The surface covered by this minibinder combined helices and loops of a 4'-phosphopantetheinyl transferase family protein from Pareuzebyella sediminis. Aromatic and aliphatic side chains lined much of it, with charged groups among them. The binder, 70 residues long, lay across it with two helices.

Target sequence: MELQEGKAHVWYFSIDQFSGKFDTFKNVLSHDEIDKASTFKFEKDQNISVLSRGLLKMISAEYLGIKADMIDLKYGTFGKPFYANSTSNFLKFNVSHSGNYIVLAFTKDSEIGVDVELIKRNFNVLDIAQNFFSIEEIKSLKTFEKSERVEAFFRCWTRKEAFIKAKGSGLSFPLDAFTVSLDKDNAELLRTEWDLEERKEWRLFSFVPAKEYVGGLLVNKKIHSIEYFDFDFFKSRSMLTE

Starting binder: MSQEEKLEEEEFRELLLAFELYKELKDLYYETIELADNGNEDEELFEEFKEVAREWNEVYERIKEIRRRM

Here is the predicted structure of the unmutated complex.
Amino acid sequence: MELQEGKAHVWYFSIDQFSGKFDTFKNVLSHDEIDKASTFKFEKDQNISVLSRGLLKMISAEYLGIKADMIDLKYGTFGKPFYANSTSNFLKFNVSHSGNYIVLAFTKDSEIGVDVELIKRNFNVLDIAQNFFSIEEIKSLKTFEKSERVEAFFRCWTRKEAFIKAKGSGLSFPLDAFTVSLDKDNAELLRTEWDLEERKEWRLFSFVPAKEYVGGLLVNKKIHSIEYFDFDFFKSRSMLTE
Amino acid sequence: MSQEEKLEEEEFRELLLAFELYKELKDLYYETIELADNGNEDEELFEEFKEVAREWNEVYERIKEIRRRM
């Protein structure tokens, strides 16, 4: 499977599509990865951990041309995973899970961060935003009609989380030191307070993997477009036969 | 250890703390919205969320001060 320069690939999966198949994914996991999954208190979370890592390895194998069980990961100081084999480091990835969805994103030679969230509607988003968003983002959120404000909140949240994850530096600056747009149709990194020029080195995308979900993707500016892949494509490539 | 090396070490320790507090803050956030989504408000849980947010912001004020000395 080929990842062209200037493109990002985003895979999204409903966890329900793998019901009864979680043990199959254990075959490509290391002992450490299986042990980590077992640390979750609830079986649901253990299964999600196994599935997420299994999908990562199987899809990575298609880009790297190696067997999924030969893929090893390392972790940066602040926990961001990357491929342990230096010949694989041209491929960059990030993973996110919320509710019933797992999202995996890949680029060639670009920093990458992805976040997905199930939209939850029964709370006061303004009270939460005061602790996470910049002043400009809070002002923008208040301009939305009440019926749309919750969705705008999650657009902002996923866009900010994608940037944090793309940098991978453990929040070197507070969340109010950068600003993203909340507009449905225009996802943009508007300000990076520590360096007013840094925002120009990044490109922000928004996507909707399913009803009641929103996603954000942050990549370097050389990435111009996203190509999306789902369960039907994954199944058509017979990735589960390994 | 030089003063520059001491400041870099101090900054790194504060950045690690900031990241741990951020993870704690996110856990409290998700718990708060999950309870609210199920019709259960917890004023004490939300007060804890706000206190962790204050601690987190204080760490960044210390980081800013360390950076001024570098």

The structures were all predicted, and every verdict on binding came from a calculation on their interfaces, with nothing measured. Each mutant was built from the best design so far, the parent, and compared with it.

The first mutant combined F19I and K64Y. The binder's Phe19, in the first helix, rested against the target's Phe78 and Gly170, while Lys64, in the second, had no steady partner. Together the changes were expected to reduce affinity sharply, and the model could not place the binder reliably. Isoleucine may have lacked the flat face needed beside Phe78, though the new tyrosine could also have interfered.

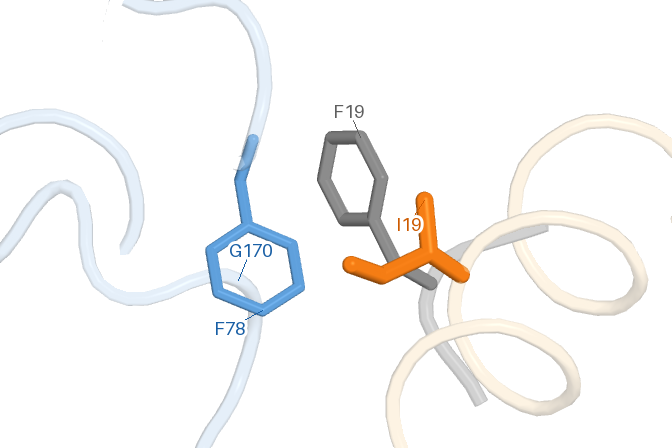
F19I beside the target's Phe78 and Gly170, with the old side chain in gray, the new one in orange and target residues in blue. Each close-up shows one of several predicted models, with close polar atoms joined by dashes; a bond that most other predictions lack is treated as absent in the text.

Next came E34Q and A36T, both in the first helix. Glu34 formed a salt bridge with the target's Lys120, and Ala36 grazed its Asn122 and Phe123. A large drop in affinity was expected, again without a dependable binding position. Glutamine removed a charge and threonine put a helix-unfriendly branch near the target loop, but their effects could not be separated.

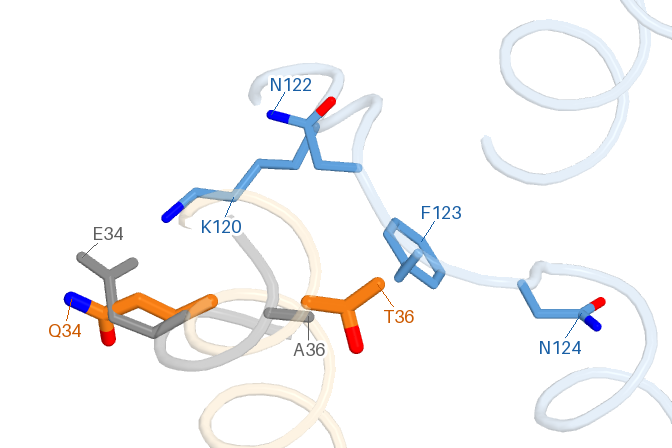
E34Q and A36T with the target's Lys120, Asn122, Phe123 and Asn124.

Y22F with F46Y removed one hydroxyl and added another. The binder's Tyr22 hydrogen-bonded to the target's Glu161 and touched Leu171 and Leu175, while Phe46 lay against the target's Asp127. This mutant was expected to reduce affinity greatly. Its placement was uncertain, perhaps because phenylalanine could offer Glu161 no hydrogen bond.

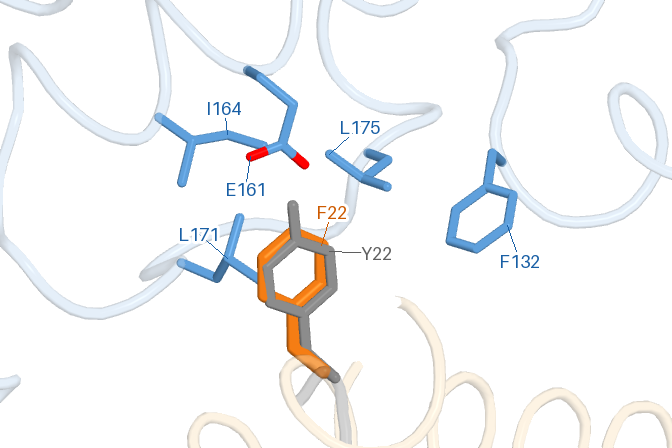
Y22F among the target's Phe132, Glu161, Ile164, Leu171 and Leu175.

Y22F was then paired with D37L, replacing an aspartate that only brushed the target's Lys120, Arg121 and Asn122. Here too the expected loss of affinity was large, and no reliable complex emerged. The shared change cast suspicion on removing the Tyr22 hydroxyl, although it was never tested alone.

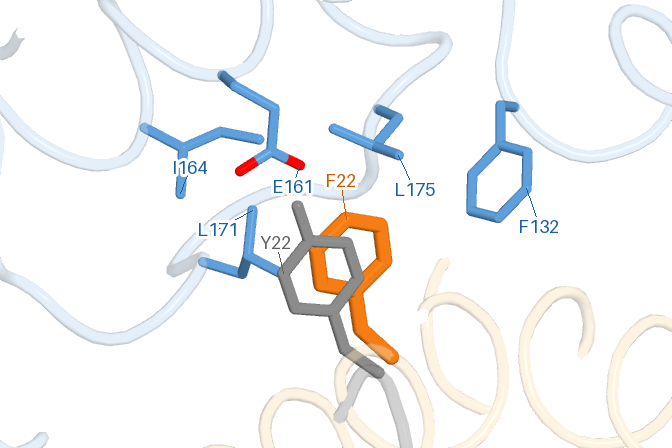
Y22F with the target's Glu161 and nearby Phe132, Ile164, Leu171 and Leu175.

L15I and Y30V introduced branched side chains into the first helix. Leu15 touched the target's Ser172, and Tyr30 lay against its Glu117 and hydrogen-bonded to it. The pair was expected to reduce affinity steeply. Ile15 kept Ser172 and reached Phe78, but Val30 had no lasting contact. The binder's Glu34 also lost its salt bridge, while Ala36 gained a backbone hydrogen bond to the target's Asn122. Losing the long, polar tyrosine seemed the likelier cost.

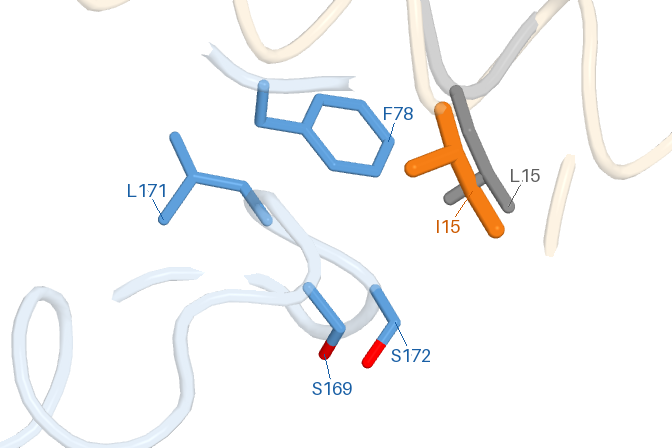
L15I near the target's Phe78, Ser169, Leu171 and Ser172.

Another mutant carried L16R and A36G, altering a leucine that leaned on the target's Phe78 and the alanine beside its Asn122 and Phe123. Affinity was expected to fall. Arg16 hydrogen-bonded to the backbone of Thr77, and the Gly36 backbone to Asn122. These bonds apparently did not repay the lost hydrophobic contact, or the flexibility that glycine brings to a helix.

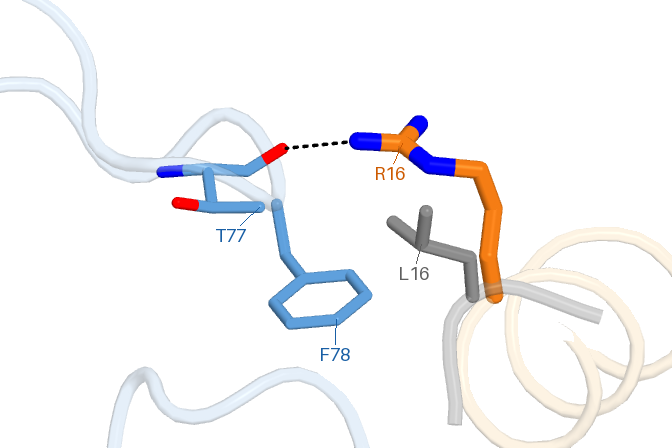
L16R beside the target's Thr77 and Phe78.

A36L and F49L enlarged that same alanine and shrank a second-helix phenylalanine seated against the target's Ile128, Asn131 and Phe132. The changes were expected to reduce affinity severely, and the binder found no convincing position. Leucine might have crowded the loop at position 36, fitted less well at 49, or both.

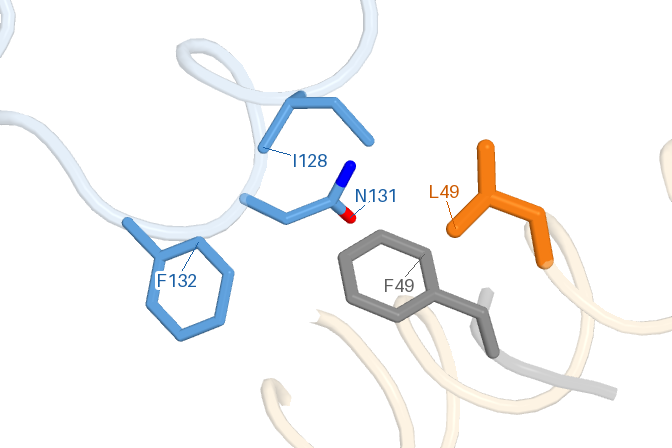
F49L with the target's Ile128, Asn131 and Phe132.

I33Q and R67V acted on opposite ends of the interface. Ile33 nestled against the target's Lys120 and Phe123, while Arg67 touched its Phe173 and hydrogen-bonded to the Ser172 backbone. Much weaker affinity was expected. The binder adopted a different pose, with Gln33 lacking a steady partner and Val67 against Phe123. Giving up both a hydrophobic contact and a polar one may have unseated it.

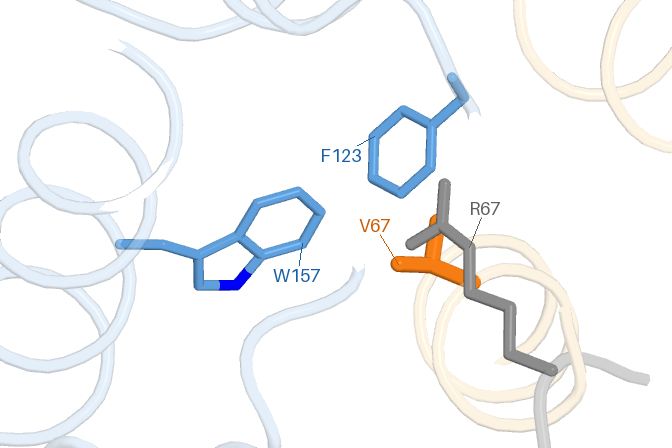
R67V with the target's Phe123 and Trp157.

Arg67 changed again in a mutant with L25I and R67F, where the original Leu25 contacted the target's Phe132. This pair was expected to reduce affinity by a wide margin. In another altered pose, Ile25 made no stable contact, while Phe67 met Phe123 and Trp157 and hydrogen-bonded through its backbone to Lys120. The arginine may have helped fix the original orientation in a way that a hydrophobic replacement could not.

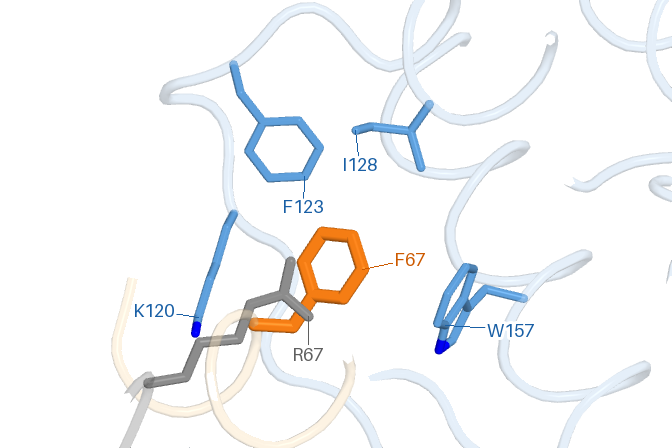
R67F with the target's Lys120, Phe123, Ile128 and Trp157.

L16S and I33W shortened the leucine on the target's Phe78 and enlarged the isoleucine beside its Lys120 and Phe123. The expected effect was reduced affinity. Ser16 only skimmed Phe78, and Trp33 contacted Leu118 and Lys120. The binder's Tyr22 and Tyr29 gained some packing, yet, as with L16R, weakening the hydrophobic contact at Phe78 may have mattered more.

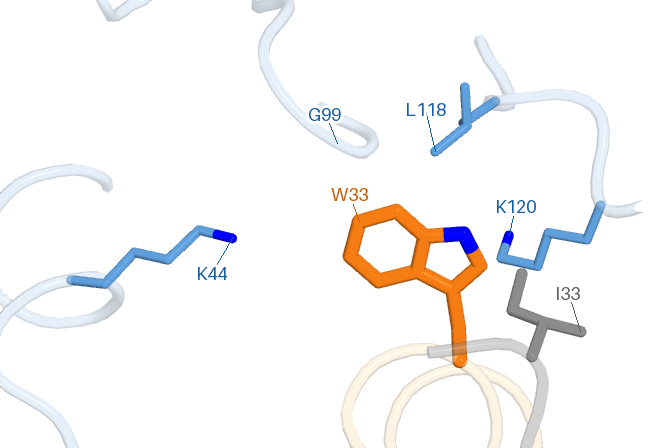
I33W with the target's Lys44, Gly99, Leu118 and Lys120.

F19H and E34S revisited the ring beside the target's Phe78 and Gly170 and the salt bridge to its Lys120. They were expected to enhance affinity, and this mutant became the parent. His19 stayed against Phe78 and added a hydrogen bond to its backbone. Ser34 hardly reached Lys120, while the binder's Ile33 picked up the target's Phe154. Histidine plausibly suited this loop by offering both a flat ring and a polar nitrogen. The salt bridge proved dispensable here, so charge loss alone was an unlikely explanation for the earlier E34Q result.

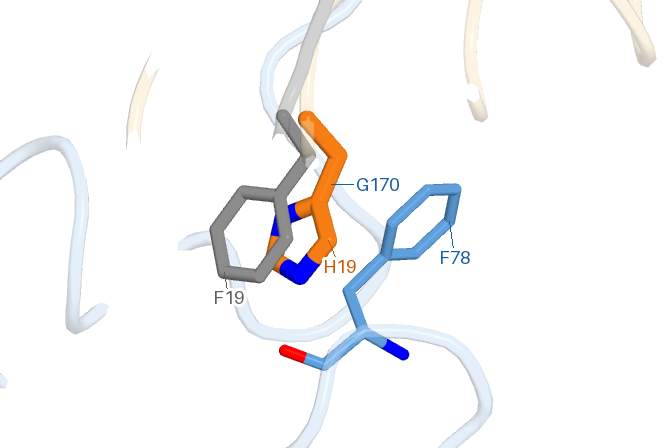
F19H beside the target's Phe78 and Gly170.

Y22S and D37Y followed. In the new parent, Tyr22 lay among the target's Phe132, Ile164 and Leu175 and bonded to Glu161, while Asp37 touched Lys120 and hydrogen-bonded to the Arg121 backbone. A major reduction in affinity was expected, with no trustworthy placement. Serine kept a hydroxyl but probably lacked the reach and bulk of Tyr22, and a ring at 37 may have disrupted the loop contact.

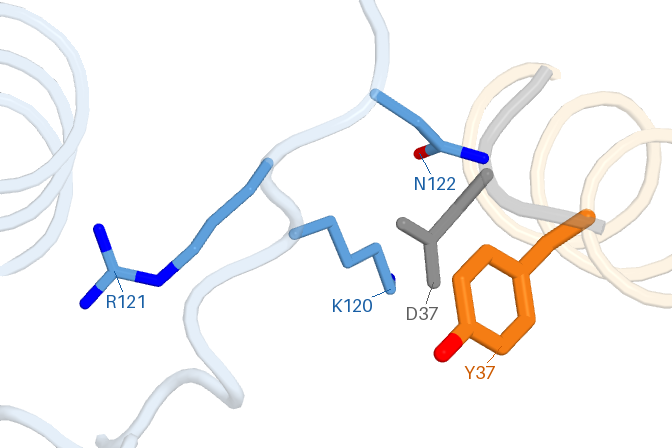
D37Y near the target's Lys120, Arg121 and Asn122.

K6R and N57H changed one residue in each helix, neither in steady contact with the target. The mutant was expected to enhance affinity, and both changes were carried forward. Arg6 still had no regular partner, but His57 hydrogen-bonded to the backbone of the target's Asn131. That extra attachment for the second helix was the more visible explanation, although Arg6 could have contributed indirectly.

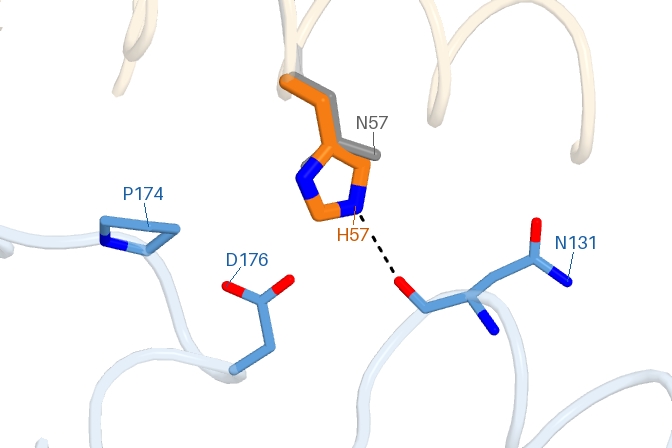
N57H with the target's Asn131, Pro174 and Asp176.

With F49Y and R67M, the ring on the target's Ile128, Asn131 and Phe132 gained a hydroxyl, and the arginine at its Ser172 and Phe173 became neutral. These changes were expected to reduce affinity substantially, and the binder's position was unresolved. The hydroxyl may have found no room, and methionine, like valine and phenylalanine before it, could not reproduce arginine's hydrogen bond.

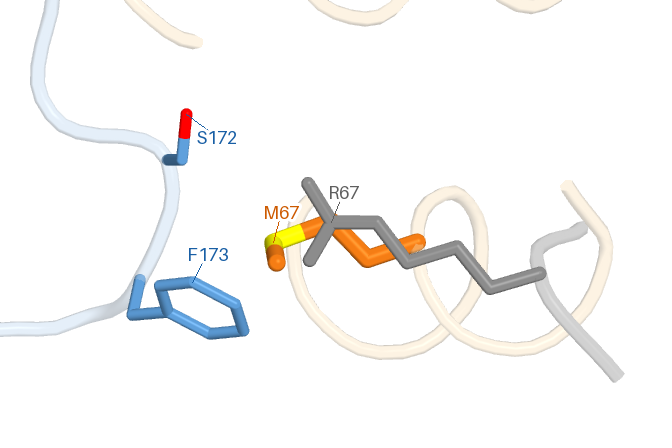
R67M beside the target's Ser172 and Phe173.

Y29M was tried with F46Y. The binder's Tyr29 sat among the target's Ile128, Phe132, Phe153 and Trp157, and Phe46 touched Asp127 and Ile128. Enhanced affinity was expected, making this the new parent. Met29 retained all those partners except Phe153, while Tyr46 made only glancing contact. Elsewhere, the binder's Tyr22 reached Trp157, Trp56 reached Phe132, and Asp37 formed a backbone-to-backbone hydrogen bond with Asn122, though Ile33 lost Phe154 and Arg67 lost Phe173. Flexible methionine may have let its neighbors settle closer. The acceptance of F46Y also pointed further toward Y22F as the problem in their earlier pairing.

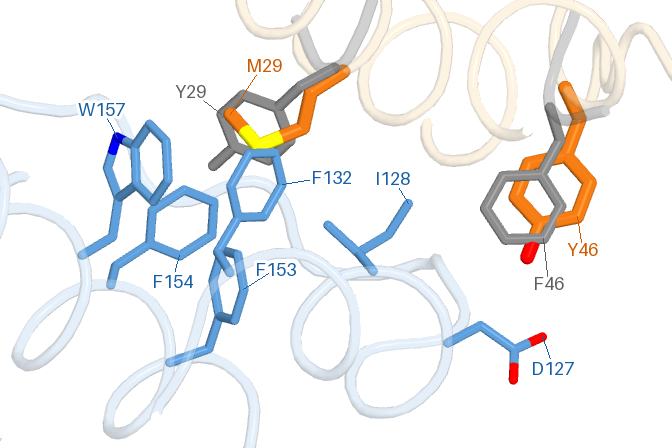
Y29M and F46Y with the target's Asp127, Ile128, Phe132, Phe153, Phe154 and Trp157.

F49N and Y60Q put amides in place of two second-helix rings. Phe49 still covered the target's Ile128, Asn131 and Phe132, while Tyr60 lay along its Leu171, Phe173 and Pro174 and hydrogen-bonded to the Leu171 backbone. The expected reduction in affinity was large, and the model settled on no clear arrangement. Small polar groups were probably poor cover for these largely hydrophobic patches.

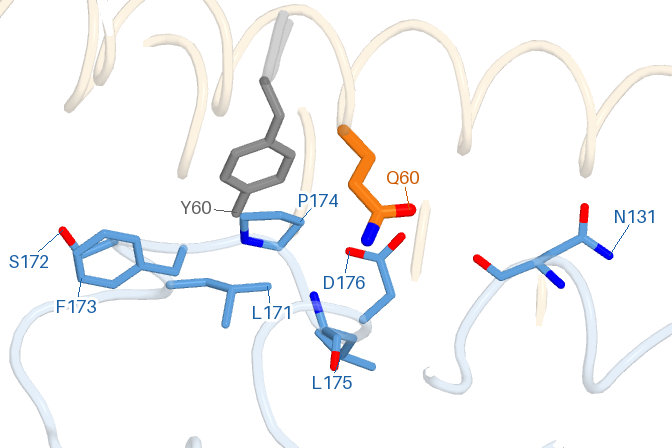
Y60Q near the target's Asn131 and the stretch from Leu171 to Asp176.

D37L was also combined with F49H. Asp37 now touched the target's Lys120 and bonded to the backbone of Arg121 and Asn122, and Phe49 held its usual place. This mutant was expected to reduce affinity considerably. The pose changed, leaving His49 against only Phe132 and bringing Leu37 to Phe123, Phe153, Phe154 and Trp157, with a backbone hydrogen bond to Lys120. Leucine may have drawn the binder toward those rings once aspartate's hold on the loop was gone.

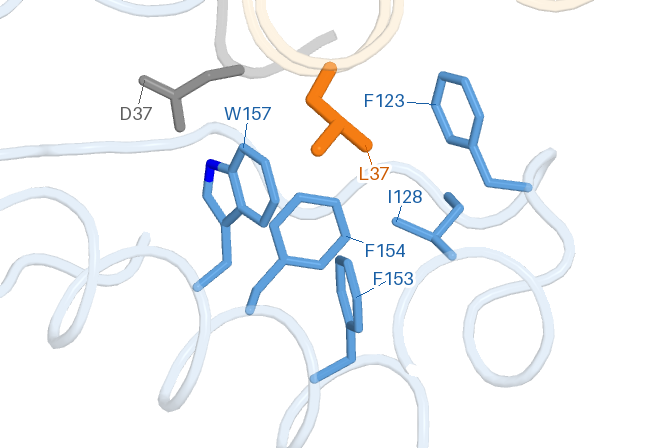
D37L with the target's Phe123, Ile128, Phe153, Phe154 and Trp157.

The best design overall carried K6R, F19H, Y29M, E34S, F46Y and N57H. Its interface was modelled with confidence, and its expected affinity was far above that of the starting binder.

Final binder: MSQEERLEEEEFRELLLAHELYKELKDLMYETISLADNGNEDEELYEEFKEVAREWHEVYERIKEIRRRM

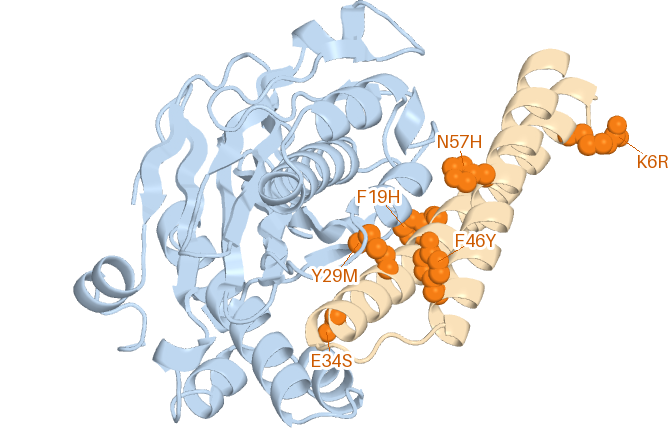
The whole final complex, with the target in pale blue, the binder in pale orange and the changed side chains as orange spheres.

The predictions favored a hydrophobic center with hydrogen bonds around it. On the binder, Leu25, Met29, Ile33, Phe49 and Trp56 covered the target's patch of Phe123, Ile128, Phe132 and Trp157. Tyrosines suited positions 22, 30 and 60, where they could both pack and bond to the target's Glu161, Glu117 and Leu171 backbone, respectively, and the binder's Lys26 added a salt bridge to Glu161. At the edges, the preferred design had Leu16 and a small Ala36 for packing, with His19, Asp37, His57 and Arg67 bonding to the target's backbone.

The predictions argued against replacing the binder's Tyr22 or Phe49, even with close relatives, against polar residues at 16, and against hydrophobic replacements for Asp37 or Arg67. Because changes always came in pairs, these were patterns rather than isolated effects. Each step expected to enhance affinity kept those residues and brought an additional hydrogen bond to the target's backbone.